How do you grip a helical surface where small nonpolar patches lie among lysines, arginines and glutamates? A binder has to cover the patches while compensating for any charges it takes out of water. Our example is a four helix bundle protein from Niastella vici.

Here is the target: MSINTFLDLEVYQLAHKFAMKIFEITHRFPPEEKYSLTDQIRRSSRSIAVNTAEGWGKRLYVGNFKRHLVDGMGSLEESKSWLLFAKDCNYIAIDIYNQLFAEAEVLGSKLRRLYDNWKDFNT

And here is the starting nanobody: EVQLVESGGGLVQAGGSLRLSCAASGFTFSIYTMYWYRQAPGKEREWVAAIDSDGGTIYADSVKGRFTISRDNSKNTVYLQMNSLKPEDTAVYYCNVDVLISRVYWRDYWGQGTQVTVSS

A model of the two together, with the target as the first chain:
Amino acid sequence: MSINTFLDLEVYQLAHKFAMKIFEITHRFPPEEKYSLTDQIRRSSRSIAVNTAEGWGKRLYVGNFKRHLVDGMGSLEESKSWLLFAKDCNYIAIDIYNQLFAEAEVLGSKLRRLYDNWKDFNT
Amino acid sequence: EVQLVESGGGLVQAGGSLRLSCAASGFTFSIYTMYWYRQAPGKEREWVAAIDSDGGTIYADSVKGRFTISRDNSKNTVYLQMNSLKPEDTAVYYCNVDVLISRVYWRDYWGQGTQVTVSS
């Protein structure tokens, strides 16, 4: 359990995976979504990982780390909403939606646990 | 050589129960989230439940309150207890894991599946 960089954080690894899957599926979205749904879901999904990395960089200040974790949780919920639109617009297959939804639920659970437990790792 | 092997499927009457098992090998089981999915004939595969490395559980709405996912890290096994079974639960049930093969790169693995048939 040696965590030397943000790359060693489980929540970062899961968030990066989620964002890369979003990148791949949105490659096939219609061109008219390029500056709307595609842009928005790519931004929000990447923001989850970026917030965990930025929070890690500020981790000596517990409040700053936790604030970034909350921002990451918010970006995850935004991404889930964009995913629902992508499903309802028929841009993604239902099985792909179901897989991404399951991953989002796991990532959210891990983010919440890191938030609740930060400081316990230092005792 | 990650392997996932499901078992415990069968034919059961509506209202009945079954317990599925998934034996895992070829990776460090205790640190990964394990998933159950199902696929009915002619339908898309759907997520059923997940259990993370800390024992946290998450369920699809369609099975919440009826199904329970659990794990035994000493046996490298994940379970799905299915109660109050309905004909719409008829499907092939798959065990699934994403394994971290380097710092941020993942590989997706699936079992062969086990058939569950619920008769009315």

Everything we conclude about binding comes from computed structures and outcomes, with nothing measured. Numbering is sequential along each chain, not an antibody scheme. Substitutions are always in the nanobody, and each variant builds on the best design so far.

## Positions 58 and 106

We begin with I58->Y/W106->D. In CDR2, I58 rests on target E105 and V106. In CDR3, W106 lies against target Q13, L14 and K17 and hydrogen-bonds to the Q13 backbone. The variant is predicted to bind far worse. No reliable pose emerges; losing the large ring may be responsible, but the substitutions are not separated here.

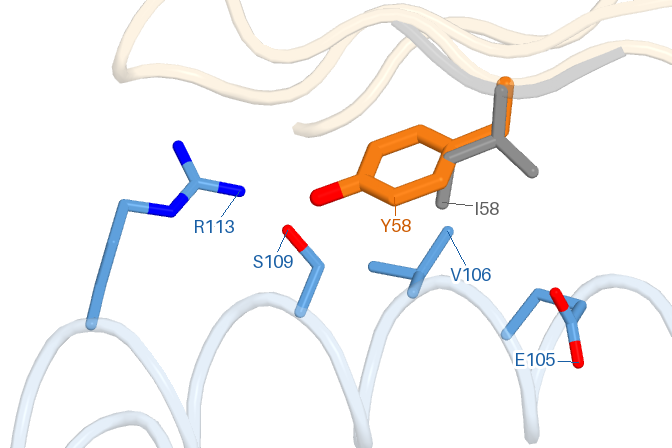
I58->Y overlaid on the earlier pose near target E105 and V106, with the old side chain gray, the new one orange and target residues blue. Dashes in these pictures mark polar contacts in a single prediction; only those that persist from model to model count as bonds in the text.

## Positions 31 and 104

Next comes I31->Y/V104->Q. I31, in CDR1, grazes target E10, while V104, in CDR3, sits against target Y12 and H16. This pair greatly underperforms in silico. The model cannot place it confidently, and either added bulk or lost nonpolar contact could be why.

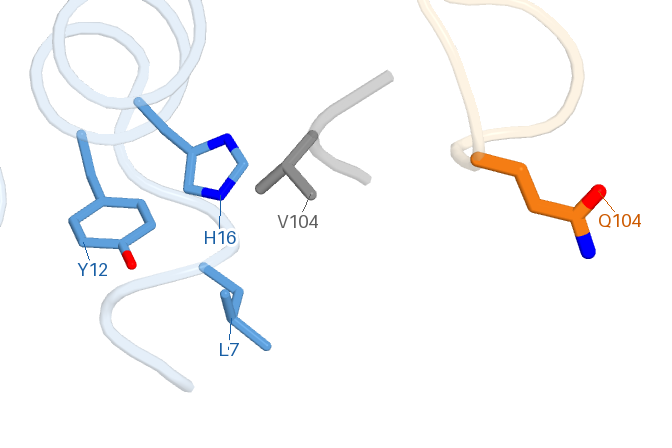
V104->Q overlaid on the earlier pose, with target L7, Y12 and H16.

## Position 106

W106->Q changes only the tryptophan lying along target Q13, L14 and K17. By the model, the nanobody is much less likely to bind. Its placement becomes uncertain. Glutamine can still donate a hydrogen bond, so the broad aromatic surface is probably what is missed.

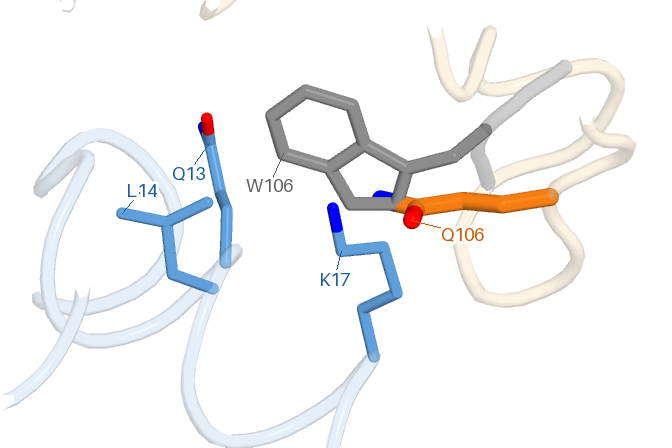
W106->Q beside target Q13, L14 and K17.

## Position 52

D52->R reverses a CDR2 charge that touches target K110 and forms a salt bridge with R113. It is predicted to be strongly deleterious. We get no trustworthy pose, plausibly because arginine faces positive neighbors.

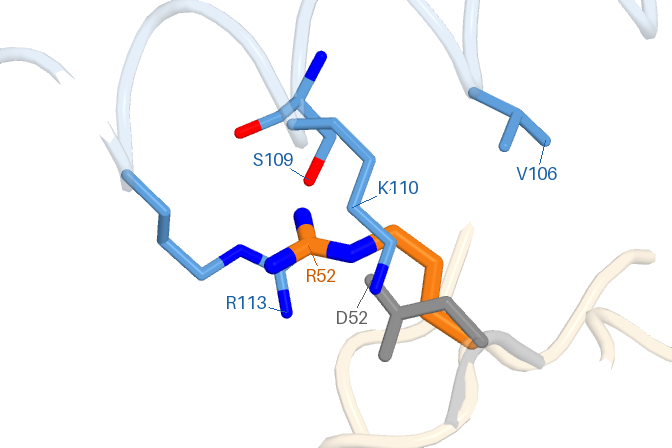
D52->R overlaid on the earlier pose near target K110 and R113.

## Position 32

Y32->N replaces a CDR1 tyrosine that has no consistent contact with the target. The variant is predicted to bind far better, and becomes the best design so far. N32 has no consistent contact either. Elsewhere, nanobody S53 loses its hydrogen bond to target K110, and nanobody D54 approaches the like-charged target E10. These contacts do not explain the gain; a change in loop shape is one possibility.

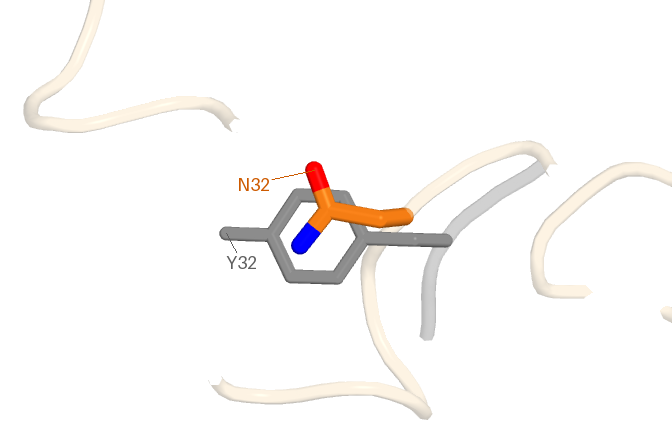
Y32->N, with no target residue close enough to draw.

## Position 54

D54->N neutralizes a CDR2 aspartate that lies near target E10 and pairs with K110. The substitution is predicted to destabilize the complex. N54 leans on target R113 without the salt bridge, and nanobody S53 loses a hydrogen bond to target E10. Apparently the attraction is worth more than relief from the repulsion.

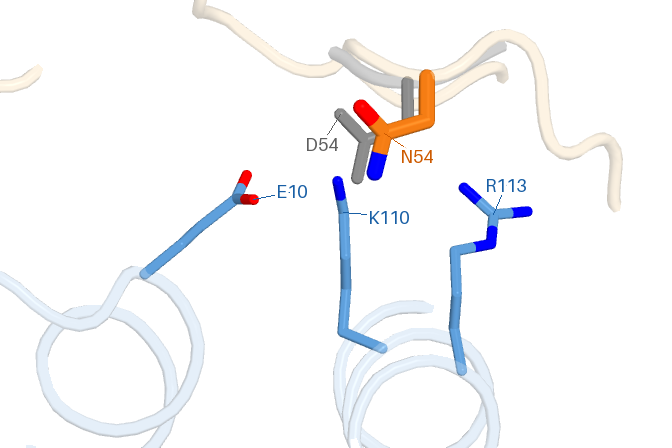
D54->N among target E10, K110 and R113.

## Positions 35 and 103

Now consider Y35->M/R103->K. Y35, in CDR1, covers target A102 and V106; R103, in CDR3, touches target L7 and pairs with D8. This variant underperforms in silico. Lysine preserves those arginine contacts, whereas methionine makes no lasting contact. That points toward the lost tyrosine, though contacts also shift elsewhere and neither change is isolated.

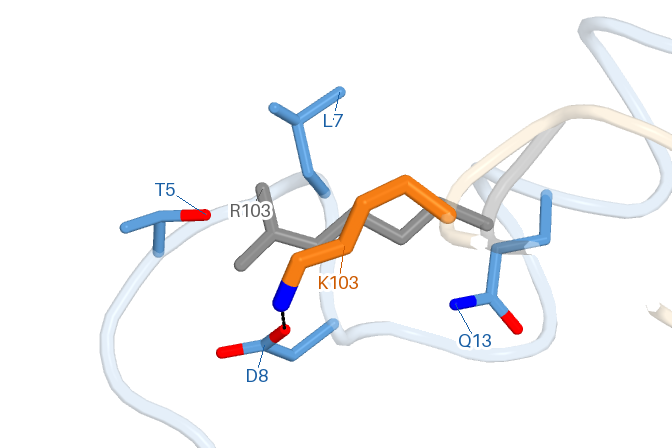
R103->K near target L7, D8 and Q13.

## Positions 53 and 57

S53->T/T57->A alters CDR2, where S53 hydrogen-bonds to target E10 and T57 has no regular partner. Together they are predicted to be beneficial, and we carry both forward. T53 keeps the hydrogen bond and also nestles against E10, while A57 remains uninvolved. Threonine's extra methyl may improve the fit, but the credit belongs to the pair.

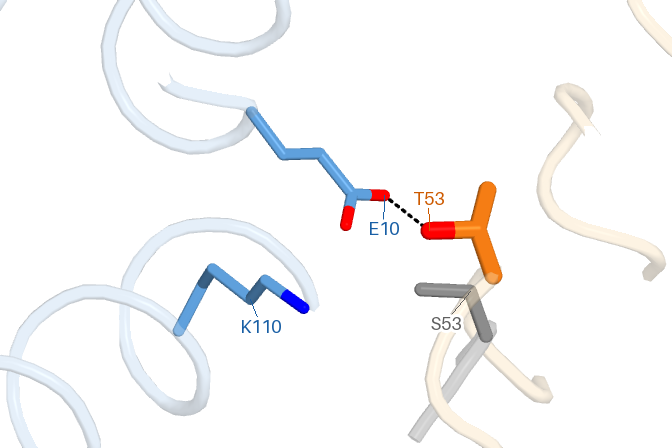
S53->T with target E10 and K110.

## Positions 53 and 106

T53->N/W106->M replaces that threonine at target E10 along with the tryptophan, which now rests on target K17 and M20. Predicted binding is far worse. No convincing pose is found. As with the other replacements of W106, the missing ring is a likely cause, although N53 may contribute.

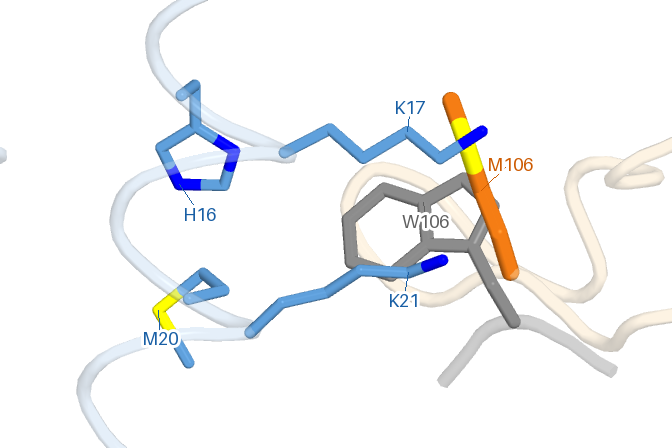
W106->M overlaid on the earlier pose near target K17 and M20.

## Positions 52 and 53

With D52->E/T53->H, we lengthen the acid that pairs with target K110 and R113 and enlarge the residue touching E10. By the model, this variant is much less likely to bind. Yet E52 keeps the salt bridges and adds a hydrogen bond to target S109, and H53 hydrogen-bonds to E10 and K110. Nanobody D54 switches from target K110 to R113. Larger side chains may displace the loop, but the contacts give no clear explanation.

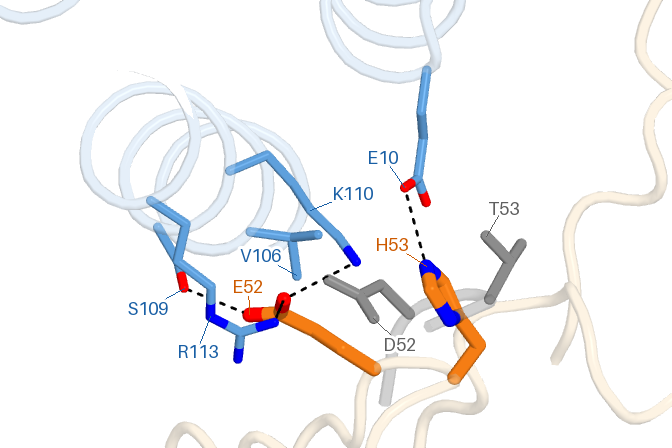
D52->E/T53->H among target E10, S109, K110 and R113.

## Position 58

I58->V trims a carbon from a side chain now touching target E105, V106 and S109. It is predicted to stabilize the complex, and joins the best design so far. Valine keeps E105 and V106 and gives up S109, suggesting that a smaller group sits more comfortably against this helix.

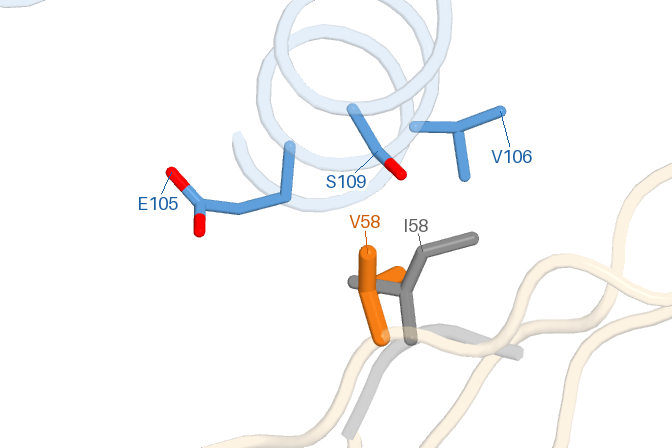
I58->V beside target E105, V106 and S109.

## Position 99

V99->I adds a carbon to a CDR3 residue with no persistent target contact. The change is predicted to be neutral, so we keep valine. Isoleucine finds no partner either, which probably explains the indifference.

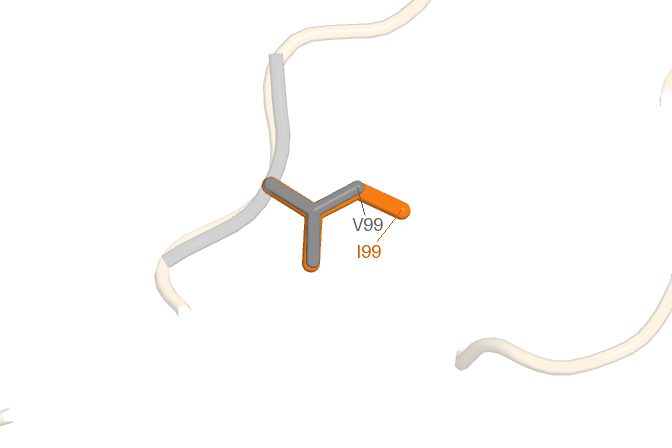
V99->I, with no target residue near enough to show.

## Position 35

Y35->R puts a charge where the ring covers target A102 and V106. The prediction is strongly deleterious. The model settles on no dependable pose. Taken with the methionine variant, this suggests that these small nonpolar residues favor a flat ring over a flexible chain.

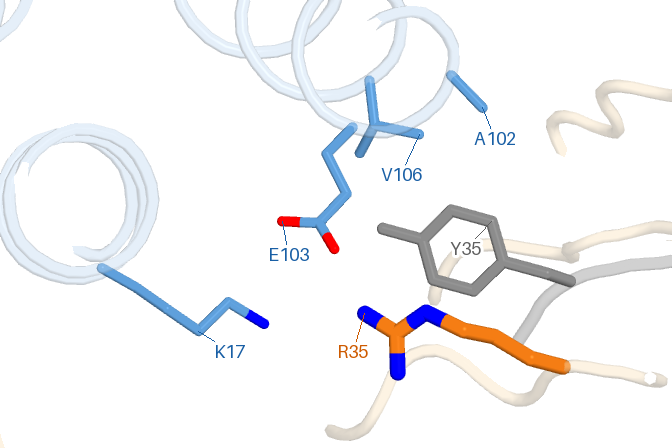
Y35->R near target K17, A102, E103 and V106.

## Positions 33 and 52

In T33->K/D52->Q, the original CDR1 threonine touches target V106, and the aspartate pairs with target K110 and R113. The result falls far below the best design so far in silico. Its position on the target is unresolved. Adding a positive charge and removing a negative one could each be costly beside this basic patch.

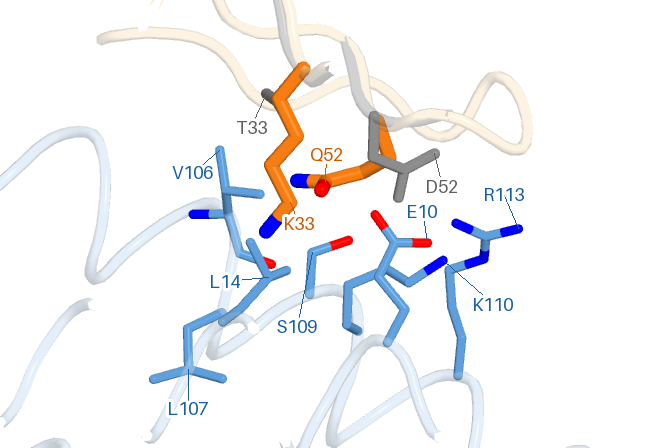
T33->K/D52->Q overlaid on the earlier pose near target V106, K110 and R113.

## Position 98

D98->G removes a CDR3 carboxylate that bridges target K17 and K21 but also lies near E103. This is predicted to destabilize the complex severely. No secure pose remains. The lost salt bridges are a likely reason, and glycine may also loosen the loop.

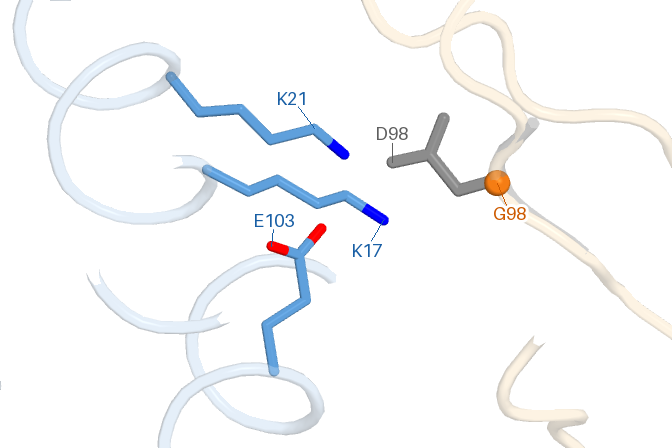
D98->G overlaid on the earlier pose, with target K17, K21 and E103.

## Positions 57 and 58

A57->T/V58->Y restores threonine at a position without regular contacts and replaces the valine on target E105 and V106. The variant is predicted to bind much worse. Y58 keeps those partners and hydrogen-bonds to target S109, but nanobody Y35, R45 and W47 lose contact with target V106, N98 and F101, respectively. Tyrosine may wedge the surfaces apart. That fits our first variant too, though Y58 is never tested alone.

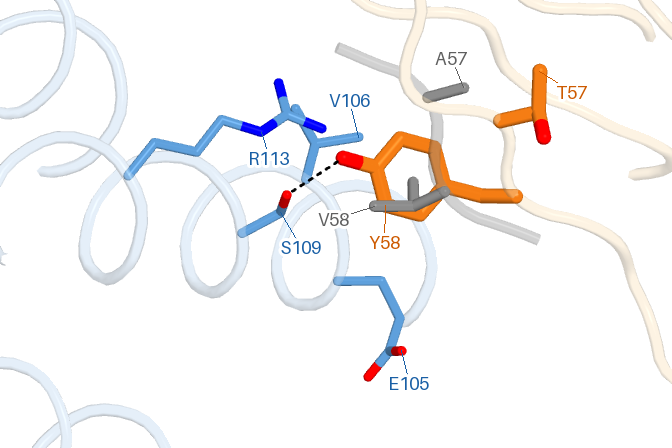
A57->T/V58->Y near target E105, V106, S109 and R113.

## What the predictions favor

The best design overall carries Y32->N/S53->T/T57->A/I58->V. It is predicted to bind far better than the starting nanobody, with a confidently modelled interface.

Its sequence is: EVQLVESGGGLVQAGGSLRLSCAASGFTFSINTMYWYRQAPGKEREWVAAIDTDGGAVYADSVKGRFTISRDNSKNTVYLQMNSLKPEDTAVYYCNVDVLISRVYWRDYWGQGTQVTVSS

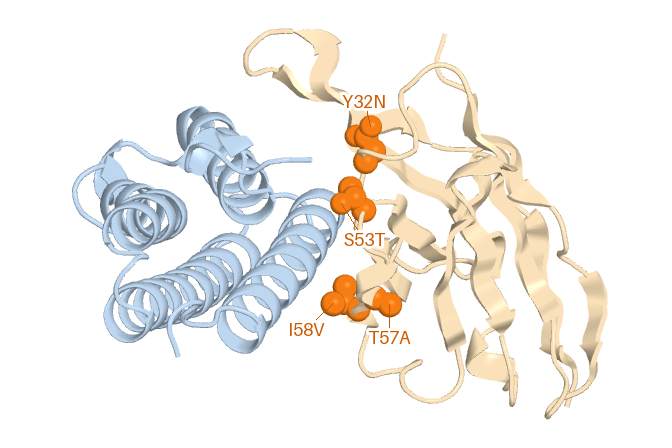
The whole final complex, with the target pale blue, the nanobody pale orange and side chains that differ from the start as orange spheres.

So what does this target want? The predictions favor aspartates facing its positive patches: nanobody D52 at target K110 and R113, D54 at K110, and D98 at K17 and K21. They also favor aromatic cover, with nanobody Y35 over target A102 and V106, and W106 over K17 and M20. The nanobody framework extends the interface through Y37, E44, R45, W47 and W110, although no variant tests these.

In CDR2, the model prefers compact side chains: threonine at 53, alongside alanine at 57, and valine at 58. It also strongly prefers asparagine to tyrosine at nanobody position 32, outside the direct contacts. The predictions argue against removing those aspartates, replacing the rings at 35 and 106, or crowding CDR2, even when a larger side chain offers another hydrogen bond.